A phenylalanine sits on a strand near one edge of this binding site, offering a flat, nonpolar ring for a binder to lean against. It belongs to a DUF1573 domain-containing protein from Peterkaempfera, the target of an 82-residue helical minibinder.

Target sequence, possibly one domain of the protein: MQGRGNAVKDVELSGVPEDTAHGHPAATVKITNHTDRSASYAVQVDFEDSSGKTVETTVTALRNLGPGQTATLLTFGEKPAAAPTTPKIAKAQRD

Starting binder: SKEAEIEILEQIIEVYEYTLEEFEENGEDDDSDIKDIIKLLKKQIKRYKKLKKSLEEGEDDESSEPYLKLAIQQNPFFSINQ

Structure prediction before any mutation:
């Protein structure tokens, strides 16, 4: 039970080069386990258009991230986007 | 190779299924954030299983190749190398 719960503080988003994303909405998800126990993570990222409307929602999972360790994951949409999108952390859970 | 891609997808699916199982066993009944995460994990597992099945059936040059490349880069190796 220790360390379980809301993990938004453990997560940072950054951009992905356009030619890596192949036109899909994409973001780098950096997860740092700030607890003293290994944990699994699920992170929901919403990609918004310029008006703030969510055009795609993604989820990324990671297991067995050790205490103080950092993992870097890609999250990406299933469909190419016609216009630039902005990734937002919608939810992050640690267990 | 296709066999390597299938193995990577199997590892990704295993990570997602493990994470789903933990949240289903330990989740709070009425926590809407956990419920949303569970729904998304189930949907994503279905997508990866469908992609794996397409590879197993020998579909090499599908229009879904960019999505496959992104999925493979997602890094099941983080689970292995921890």
């Amino acid at each position: 039970m220790q360390g379980r719960g809301n993990a938004v503080k453990d997560v940072e988003l950054s951009g992905v080069p356009e030619d890596t994303a192949h036109g899909h909405p994409a973001a780098t998800v950096k997860i740092t386990n700030h607890t003293d126990r290994s944990a699994s993570y699920a992170v929901q990222v919403d990609f918004e258009d310029s008006s703030g409307k969510t055009v795609e929602t993604t989820v990324t999972a990671l297991r067995n991230l050790g205490p103080g360790q950092t993992a870097t994951l890609l999250t990406f949409g299933e469909k190419p986007a016609a216009a630039p999108t902005t990734p937002k952390i919608a939810k992050a859970q640690r267990d | 190779s296709k066999e390597a891609e299938i193995e990577i997808l199997e590892q990704i699916i295993e990570v997602y299924e493990y994470t789903l199982e933990e949240f289903e066993e330990n989740g709070e009944d009425d926590d809407s954030d956990i419920k949303d995460i569970i729904k998304l994990l189930k949907k994503q597992i279905k997508r990866y299983k469908k992609l794996k099945k397409s590879l197993e059936e020998g579909e090499d040059d599908e229009s879904s190749e960019p999505y496959l490349k992104l999925a493979i880069q997602q890094n099941p190796f983080f689970s292995i190398n921890q």

That ring is the target's Phe76, and the binder's fourth helix lies against it. The first and second helices cover strands carrying the target's Ala42, Val59 and Ala61, with charged residues around the rim. All structures here are computer models, and every binding effect is predicted from them rather than measured.

Each trial makes replacements in the baseline, the best binder so far, beginning with the starting sequence.

## Trial 1: Phe23 and Ser79

With Phe23 to Pro and Ser79 to His, binding is expected to decrease relative to the baseline. The binder's Phe23 spans the target's Ala42, Gln93, Arg94 and Asp95, whereas proline makes no lasting contact. Proline also lacks the backbone hydrogen that a helix needs, which may explain why nearby hydrogen bonds to the target disappear. His79 loses serine's contact with the target's Arg63, so either replacement could contribute.

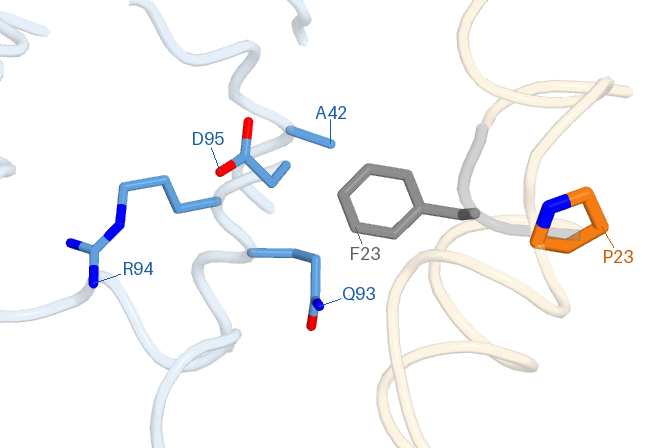
Phe23 to Pro beside the target's Ala42, Gln93, Arg94 and Asp95, with the old side chain gray, the new one orange and target residues blue. Throughout, dashed lines are the polar contacts of just the one model drawn; the text counts only contacts that most of the models share.

## Trial 2: Tyr16, Arg47 and Gln82

Tyr16 to Gln, Arg47 to Tyr and Gln82 to Val together make a binder predicted to be inferior to the baseline. Tyr16 lies across the target's Val59, Thr60 and Ala61 and hydrogen bonds to the Val59 backbone. Glutamine only grazes this patch, and its polar amide seems a poor match. Tyr47 still touches the target's Glu78 but cannot keep arginine's salt bridge, while Val82 lets go of the target's Asn64.

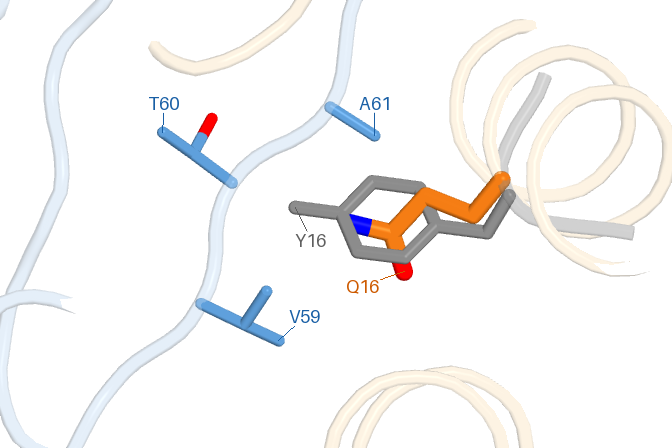
Tyr16 to Gln beside the target's Val59, Thr60 and Ala61.

## Trial 3: Tyr16 and Gln73

Upon replacing Tyr16 with Phe and Gln73 with Leu, the complex is predicted to form more readily. Phe16 still covers the target's Val59, Thr60 and Ala61, so tyrosine's hydrogen bond looks dispensable. Where Gln73 only brushed the target, Leu73 settles against Phe76, a natural partner for a nonpolar side chain. The binder's Gln74 also gains a hydrogen bond to that residue's backbone. The credit cannot be divided, and both replacements enter the baseline.

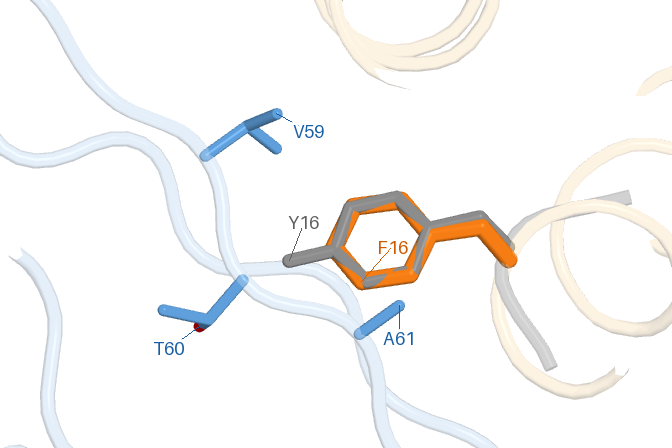
Tyr16 to Phe beside the target's Val59, Thr60 and Ala61.

## Trial 4: Tyr18, Leu70 and Phe78

In the presence of Tyr18 to Leu, Leu70 to Phe and Phe78 to Leu, predicted binding appears diminished. Leu18 stays against the target's Arg63, adding a backbone hydrogen bond, and position 78 has no stable contact either way. Phe70 extends leucine's reach to the target's Ala21 and His22, but the binder's Tyr67 loses the target's Phe76 and Gly77. The larger ring may displace a useful neighbor.

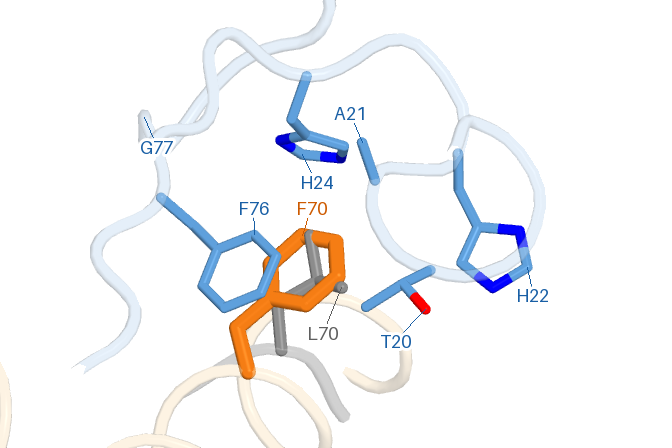
Leu70 to Phe among the target's Ala21, His22, His24 and Phe76.

## Trial 5: Leu40 and Gln74

For the variant with Leu40 to Ala and Gln74 to Asn, the computed affinity declines sharply. Ala40 keeps the target's Gln44 and Val59 but falls short of Thr57. Asparagine, one carbon shorter than glutamine, gives up the hydrogen bond to the target's Phe76 backbone and rests against the target's Leu74 instead. The binder's Leu73 also loses Phe76, suggesting that this small shortening unsettles the surrounding patch.

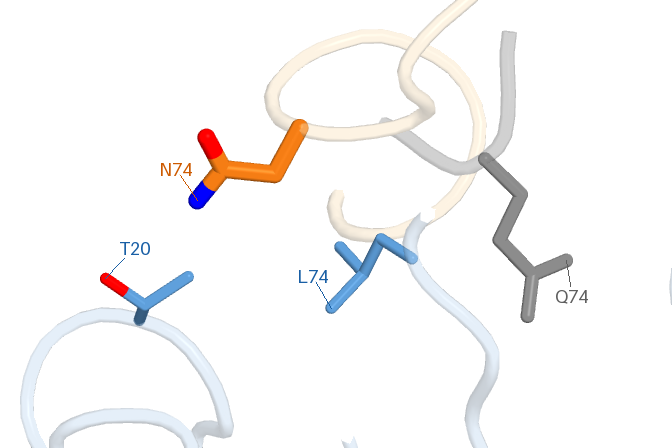
Gln74 to Asn near the target's Thr20 and Leu74, with the old binder laid onto the new pose.

## Trial 6: Phe16, Asn26 and Leu41

Once Phe16 to Val, Asn26 to Phe and Leu41 to Ile are made, binding is expected to stay about level. Val16 retains only the target's Ala61, and Ile41 keeps leucine's contact with the target's Val59. Phe26 lies against the target's Arg4 but forfeits asparagine's hydrogen bonds to Arg4 and Asp95. The contacts do not explain why these losses cost so little. The baseline stays unchanged.

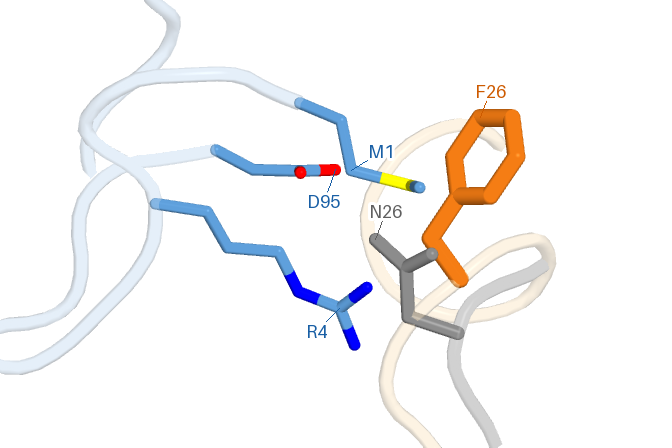
Asn26 to Phe near the target's Met1, Arg4 and Asp95.

## Trial 7: Tyr18, Glu22 and Pro76

Combining Tyr18 to Val, Glu22 to Tyr and Pro76 to Leu gives a binder modelled as inferior to the baseline. Val18 still meets the target's Arg63, while Tyr22 trades a hydrogen bond to the target's Ser40 for simple contact. Leu76 loses proline's faint touch on the target. The binder's Val15 also leaves the target's Ala61, Leu62 and Arg63, hinting that the first helix sits less snugly.

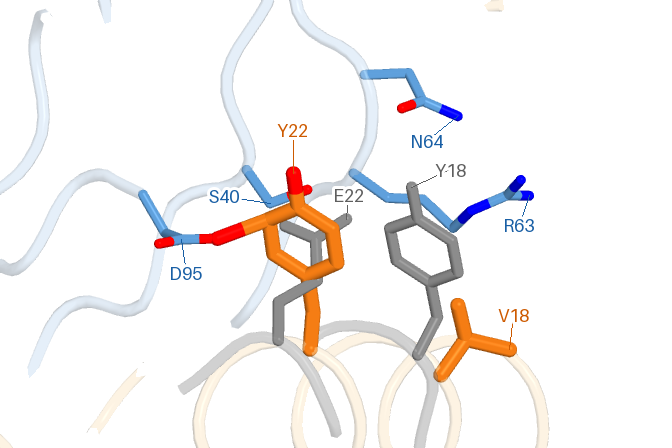
Glu22 to Tyr and Tyr18 to Val near the target's Ser40, Arg63, Asn64 and Asp95.

## Trial 8: Asn26 and Asn81

After Asn26 to His and Asn81 to Gln, the complex is predicted to form less readily. His26 keeps the hydrogen bond to the target's Asp95 and still touches Arg4, though without bonding to it. Gln81 gains a backbone hydrogen bond with the target's Thr70. Farther away, the binder's Leu73 slips off the target's Phe76, which may matter more, although neither replacement obviously explains it.

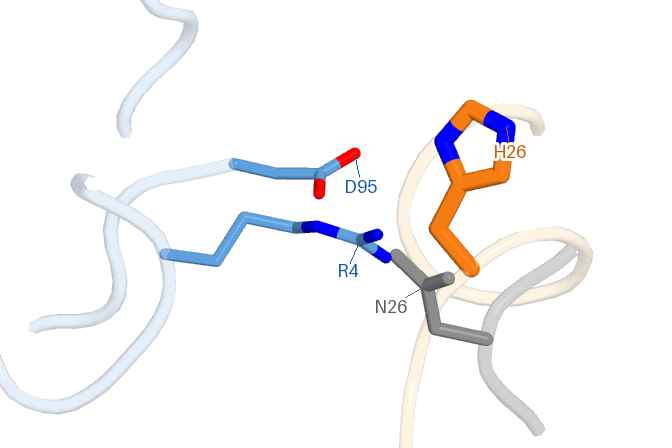
Asn26 to His beside the target's Arg4 and Asp95.

## Trial 9: Asn26, Leu40 and Tyr67

With Asn26 to Gly, Leu40 to Glu and Tyr67 to Leu, modelled binding appears greatly diminished. Gly26 holds the target's Arg4 only through its backbone, and Glu40 puts a charge against the target's nonpolar Val59. Leu67 exchanges the target's Gly77 for His24, while the binder's Arg47 loses its salt bridge to the target's Glu78. Several plausible costs arrive together, including glycine's tendency to loosen helices.

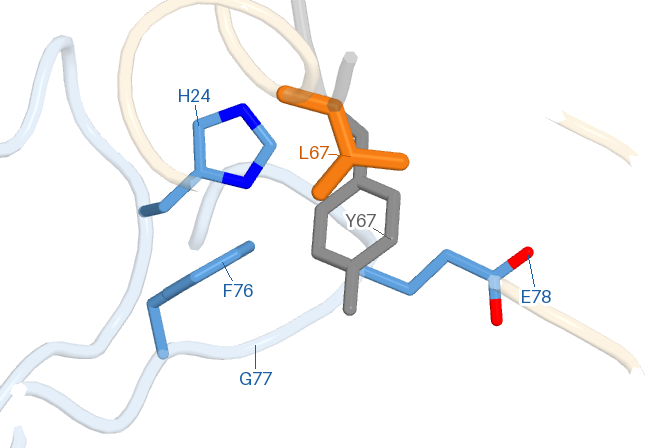
Tyr67 to Leu among the target's His24, Phe76, Gly77 and Glu78.

## Trial 10: Leu70 and Pro76

For the variant carrying Leu70 to Lys and Pro76 to Lys, the predicted affinity declines. Leu70 lies against the target's His24 and Phe76, but lysine touches only His22, and Lys76 finds no lasting partner. The binder's Tyr67 and Leu73 both lose the target's Phe76 as well. A charged side chain probably fits badly in the cluster around that ring.

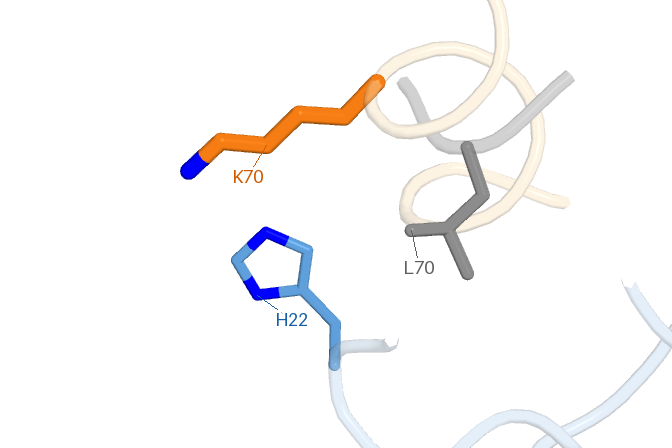
Leu70 to Lys near the target's His22, with the old binder laid onto the new pose.

## Trial 11: Tyr18, Glu22 and Asp33

Once Tyr18 to Glu, Glu22 to Tyr and Asp33 to Asn are combined, binding is expected to decrease steeply. Glu18 gains a salt bridge with the target's Arg63, but neutral Asn33 surrenders one with the target's Lys91. Tyr22 drops the hydrogen bond to the target's Ser40, and the binder's Val15 loses the target's Ala61 and Arg63. The new charge pair apparently cannot offset these losses.

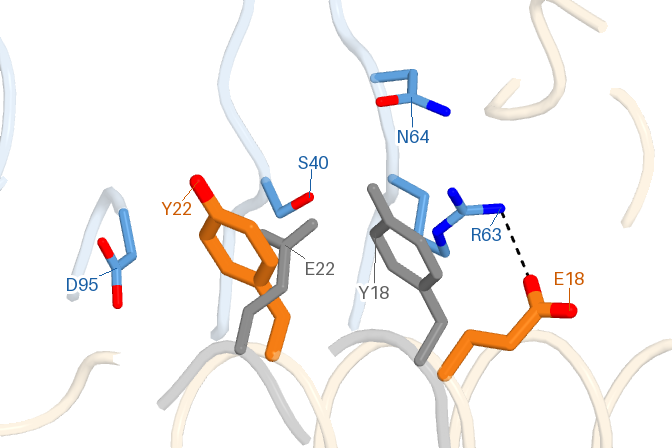
Glu22 to Tyr and Tyr18 to Glu near the target's Ser40, Arg63, Asn64 and Asp95.

## Trial 12: Thr19, Asn26 and Phe77

Thr19 to Val, Asn26 to His and Phe77 to Leu yield a binder predicted to be superior to the baseline. Valine resembles threonine with a methyl in place of the hydroxyl, which plausibly suits the target's Ala61, and it also reaches Arg63. His26 lies against the target's Arg4 and Asp95, keeping the hydrogen bond to Asp95. Position 77 makes no stable contact before or after.

All three replacements are carried forward. His26 also appeared in the weaker design of trial 8, so Val19 is a tempting explanation, but nothing isolates it.

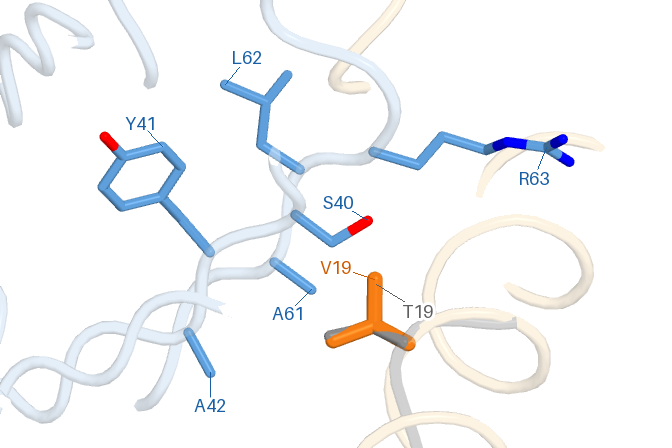
Thr19 to Val near the target's Ala42, Ala61, Leu62 and Arg63.

## Trial 13: Asp33, Tyr67 and Ser79

With Asp33 to Pro, Tyr67 to Lys and Ser79 to Thr, the modelled complex forms less readily. Pro33 cannot maintain the salt bridge to the target's Lys91. Tyr67 covers the target's Phe76, Gly77 and Glu78, whereas lysine merely skims Glu78 despite their opposite charges. Thr79 loosens serine's contact with the target's Ala71. Each position gives something up.

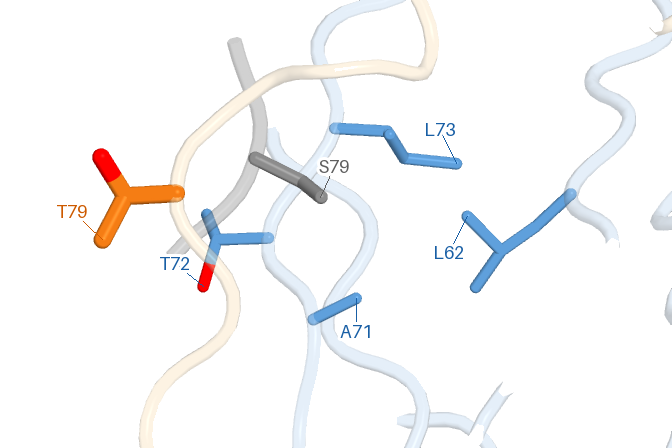
Ser79 to Thr near the target's Leu62, Ala71, Thr72 and Leu73.

## Trial 14: Glu22, Leu40 and Asn81

In the presence of Glu22 to Lys, Leu40 to Ala and Asn81 to Gln, predicted binding appears largely unaffected, and the baseline stands. Position 22 loses its hydrogen bond to the target's Ser40 but no longer holds a like charge near Asp95. Ala40 again loses the target's Thr57, while Gln81 rests more firmly on the target's Leu65 and Ala71. Gains and losses may cancel. Since Ala40 is tolerated here, Asn74 becomes the likelier culprit in trial 5.

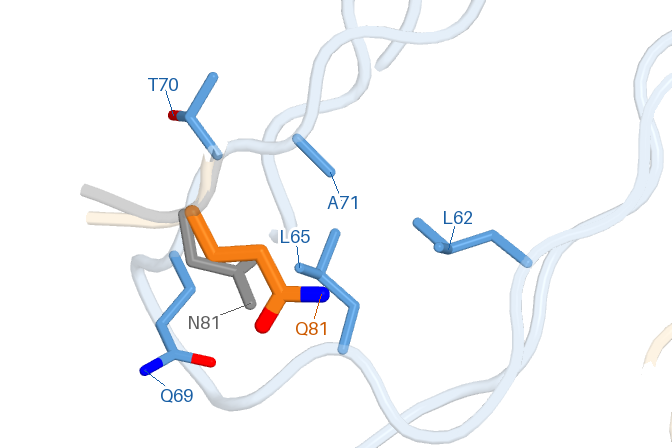
Asn81 to Gln near the target's Leu65, Gln69, Thr70 and Ala71.

## Trial 15: Tyr18, Leu41 and Tyr67

For the variant with Tyr18 to Gln, Leu41 to Phe and Tyr67 to His, the computed affinity falls. Gln18 adds a hydrogen bond to the target's Arg63, and Phe41 spreads from the target's Val59 onto Ala42 and Ala61. However, His67 keeps none of tyrosine's contacts, and the binder's Gln74 loses its hydrogen bond to the target's Phe76. The damage around that ring seems to outweigh the gains.

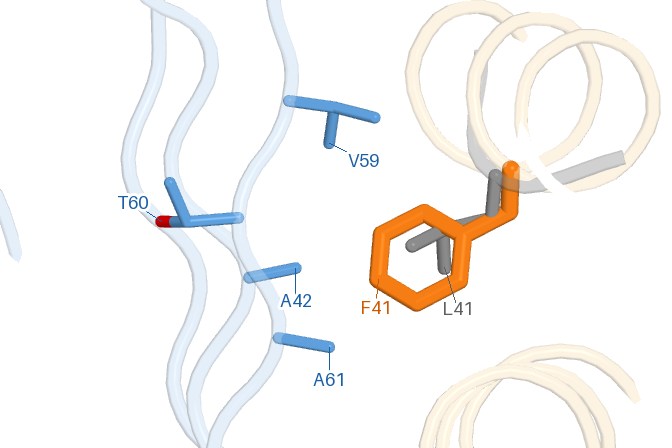
Leu41 to Phe beside the target's Ala42, Val59, Thr60 and Ala61.

## Trial 16: Ser63 and Ser64

With Ser63 to Ala and Ser64 to Asn, binding is expected to decrease. Neither position, both in the binder's third helix, touches the target consistently before or after, so direct contacts offer no explanation. The binder's Leu73 does lose the target's Phe76, and its Ile37 loses the target's Lys91, perhaps because the helices shift.

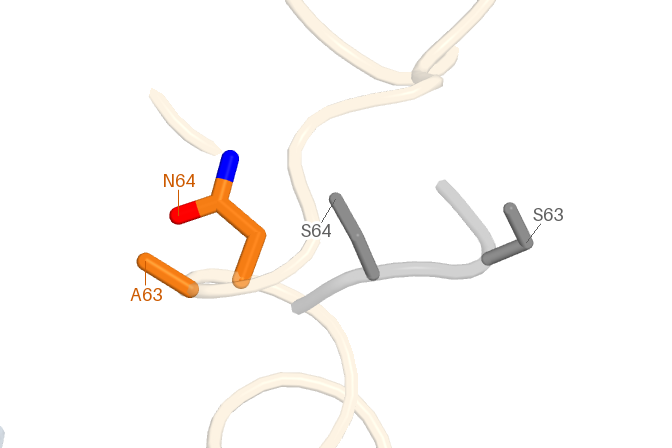
Ser63 to Ala and Ser64 to Asn, with the old binder laid onto the new pose and no target residue close enough to draw.

## Trial 17: Val15, Val19 and Leu41

Val15 to Leu, Val19 to Ile and Leu41 to Glu make a binder predicted to be far inferior to the baseline. Leu15 loses the target's Leu62 while Ile19 picks it up, roughly an even exchange. Glu41 hardly reaches the target's Val59, which leucine contacts steadily. Placing a carboxylate on this nonpolar surface is the likeliest cost.

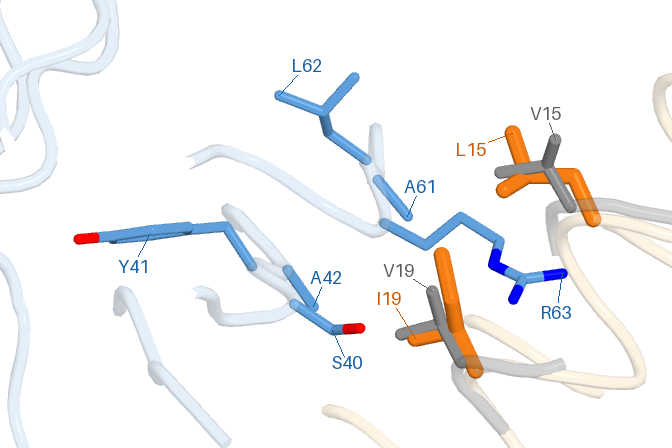
Val19 to Ile and Val15 to Leu near the target's Ala42, Ala61, Leu62 and Arg63.

## Trial 18: Tyr48 and Gln74

Upon replacing Tyr48 with Phe and Gln74 with Asn, the complex is predicted to form less readily. Position 48 has no lasting target contact in either form. Asn74 hydrogen bonds to the target's Thr60 and Leu74 backbone instead of the Phe76 backbone, and the binder's Leu73 again leaves Phe76. This echo of trial 5 suggests that glutamine's length matters.

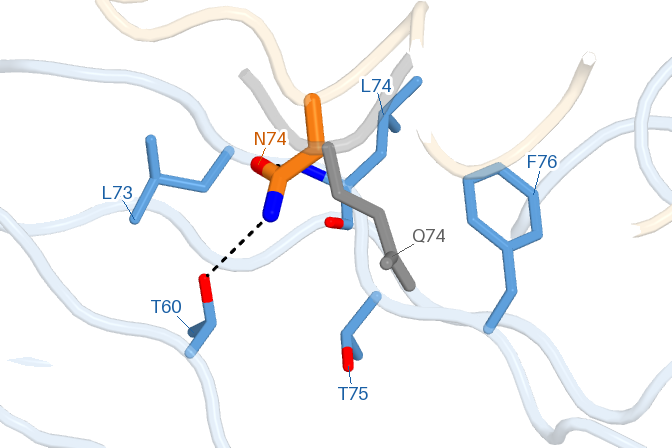
Gln74 to Asn near the target's Thr60, Leu74, Thr75 and Phe76.

## What the target wants

The best design comes from trial 12 and carries Tyr16 to Phe, Thr19 to Val, Asn26 to His, Gln73 to Leu and Phe77 to Leu. It is predicted to bind far better than the starting binder, with a confidently modelled interface.

Final binder: SKEAEIEILEQIIEVFEYVLEEFEEHGEDDDSDIKDIIKLLKKQIKRYKKLKKSLEEGEDDESSEPYLKLAILQNPLFSINQ

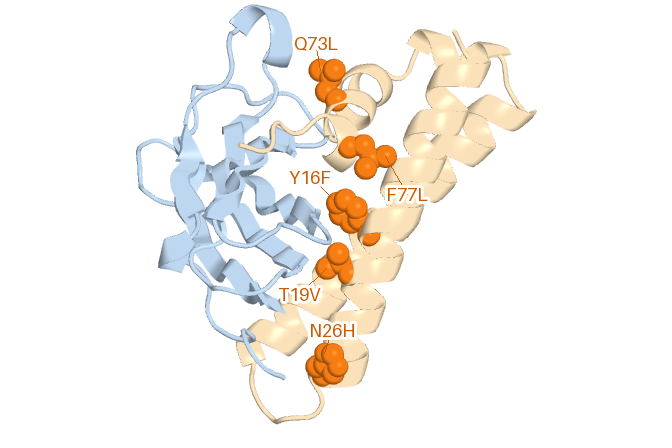
The final complex, with the target pale blue, the binder pale orange and side chains that differ from the start as orange spheres.

The predictions favor surrounding the target's Phe76 with the binder's Tyr67, Leu70 and Leu73, while Gln74 reaches its backbone. Over the target's Ala42, Val59 and Ala61, they favor nonpolar side chains at binder positions 16, 19, 23, 40 and 41, with some freedom of size at 16 and 40. At the rim, they favor keeping the binder's Asp33 near the target's Lys91 and its Arg47 near the target's Glu78.

Because replacements came in groups, these preferences are inferences. The things to avoid appear to be glutamate at binder positions 40 or 41, proline at 23, a shorter amide at 74, and any new contact that comes at the expense of the cluster around the target's Phe76.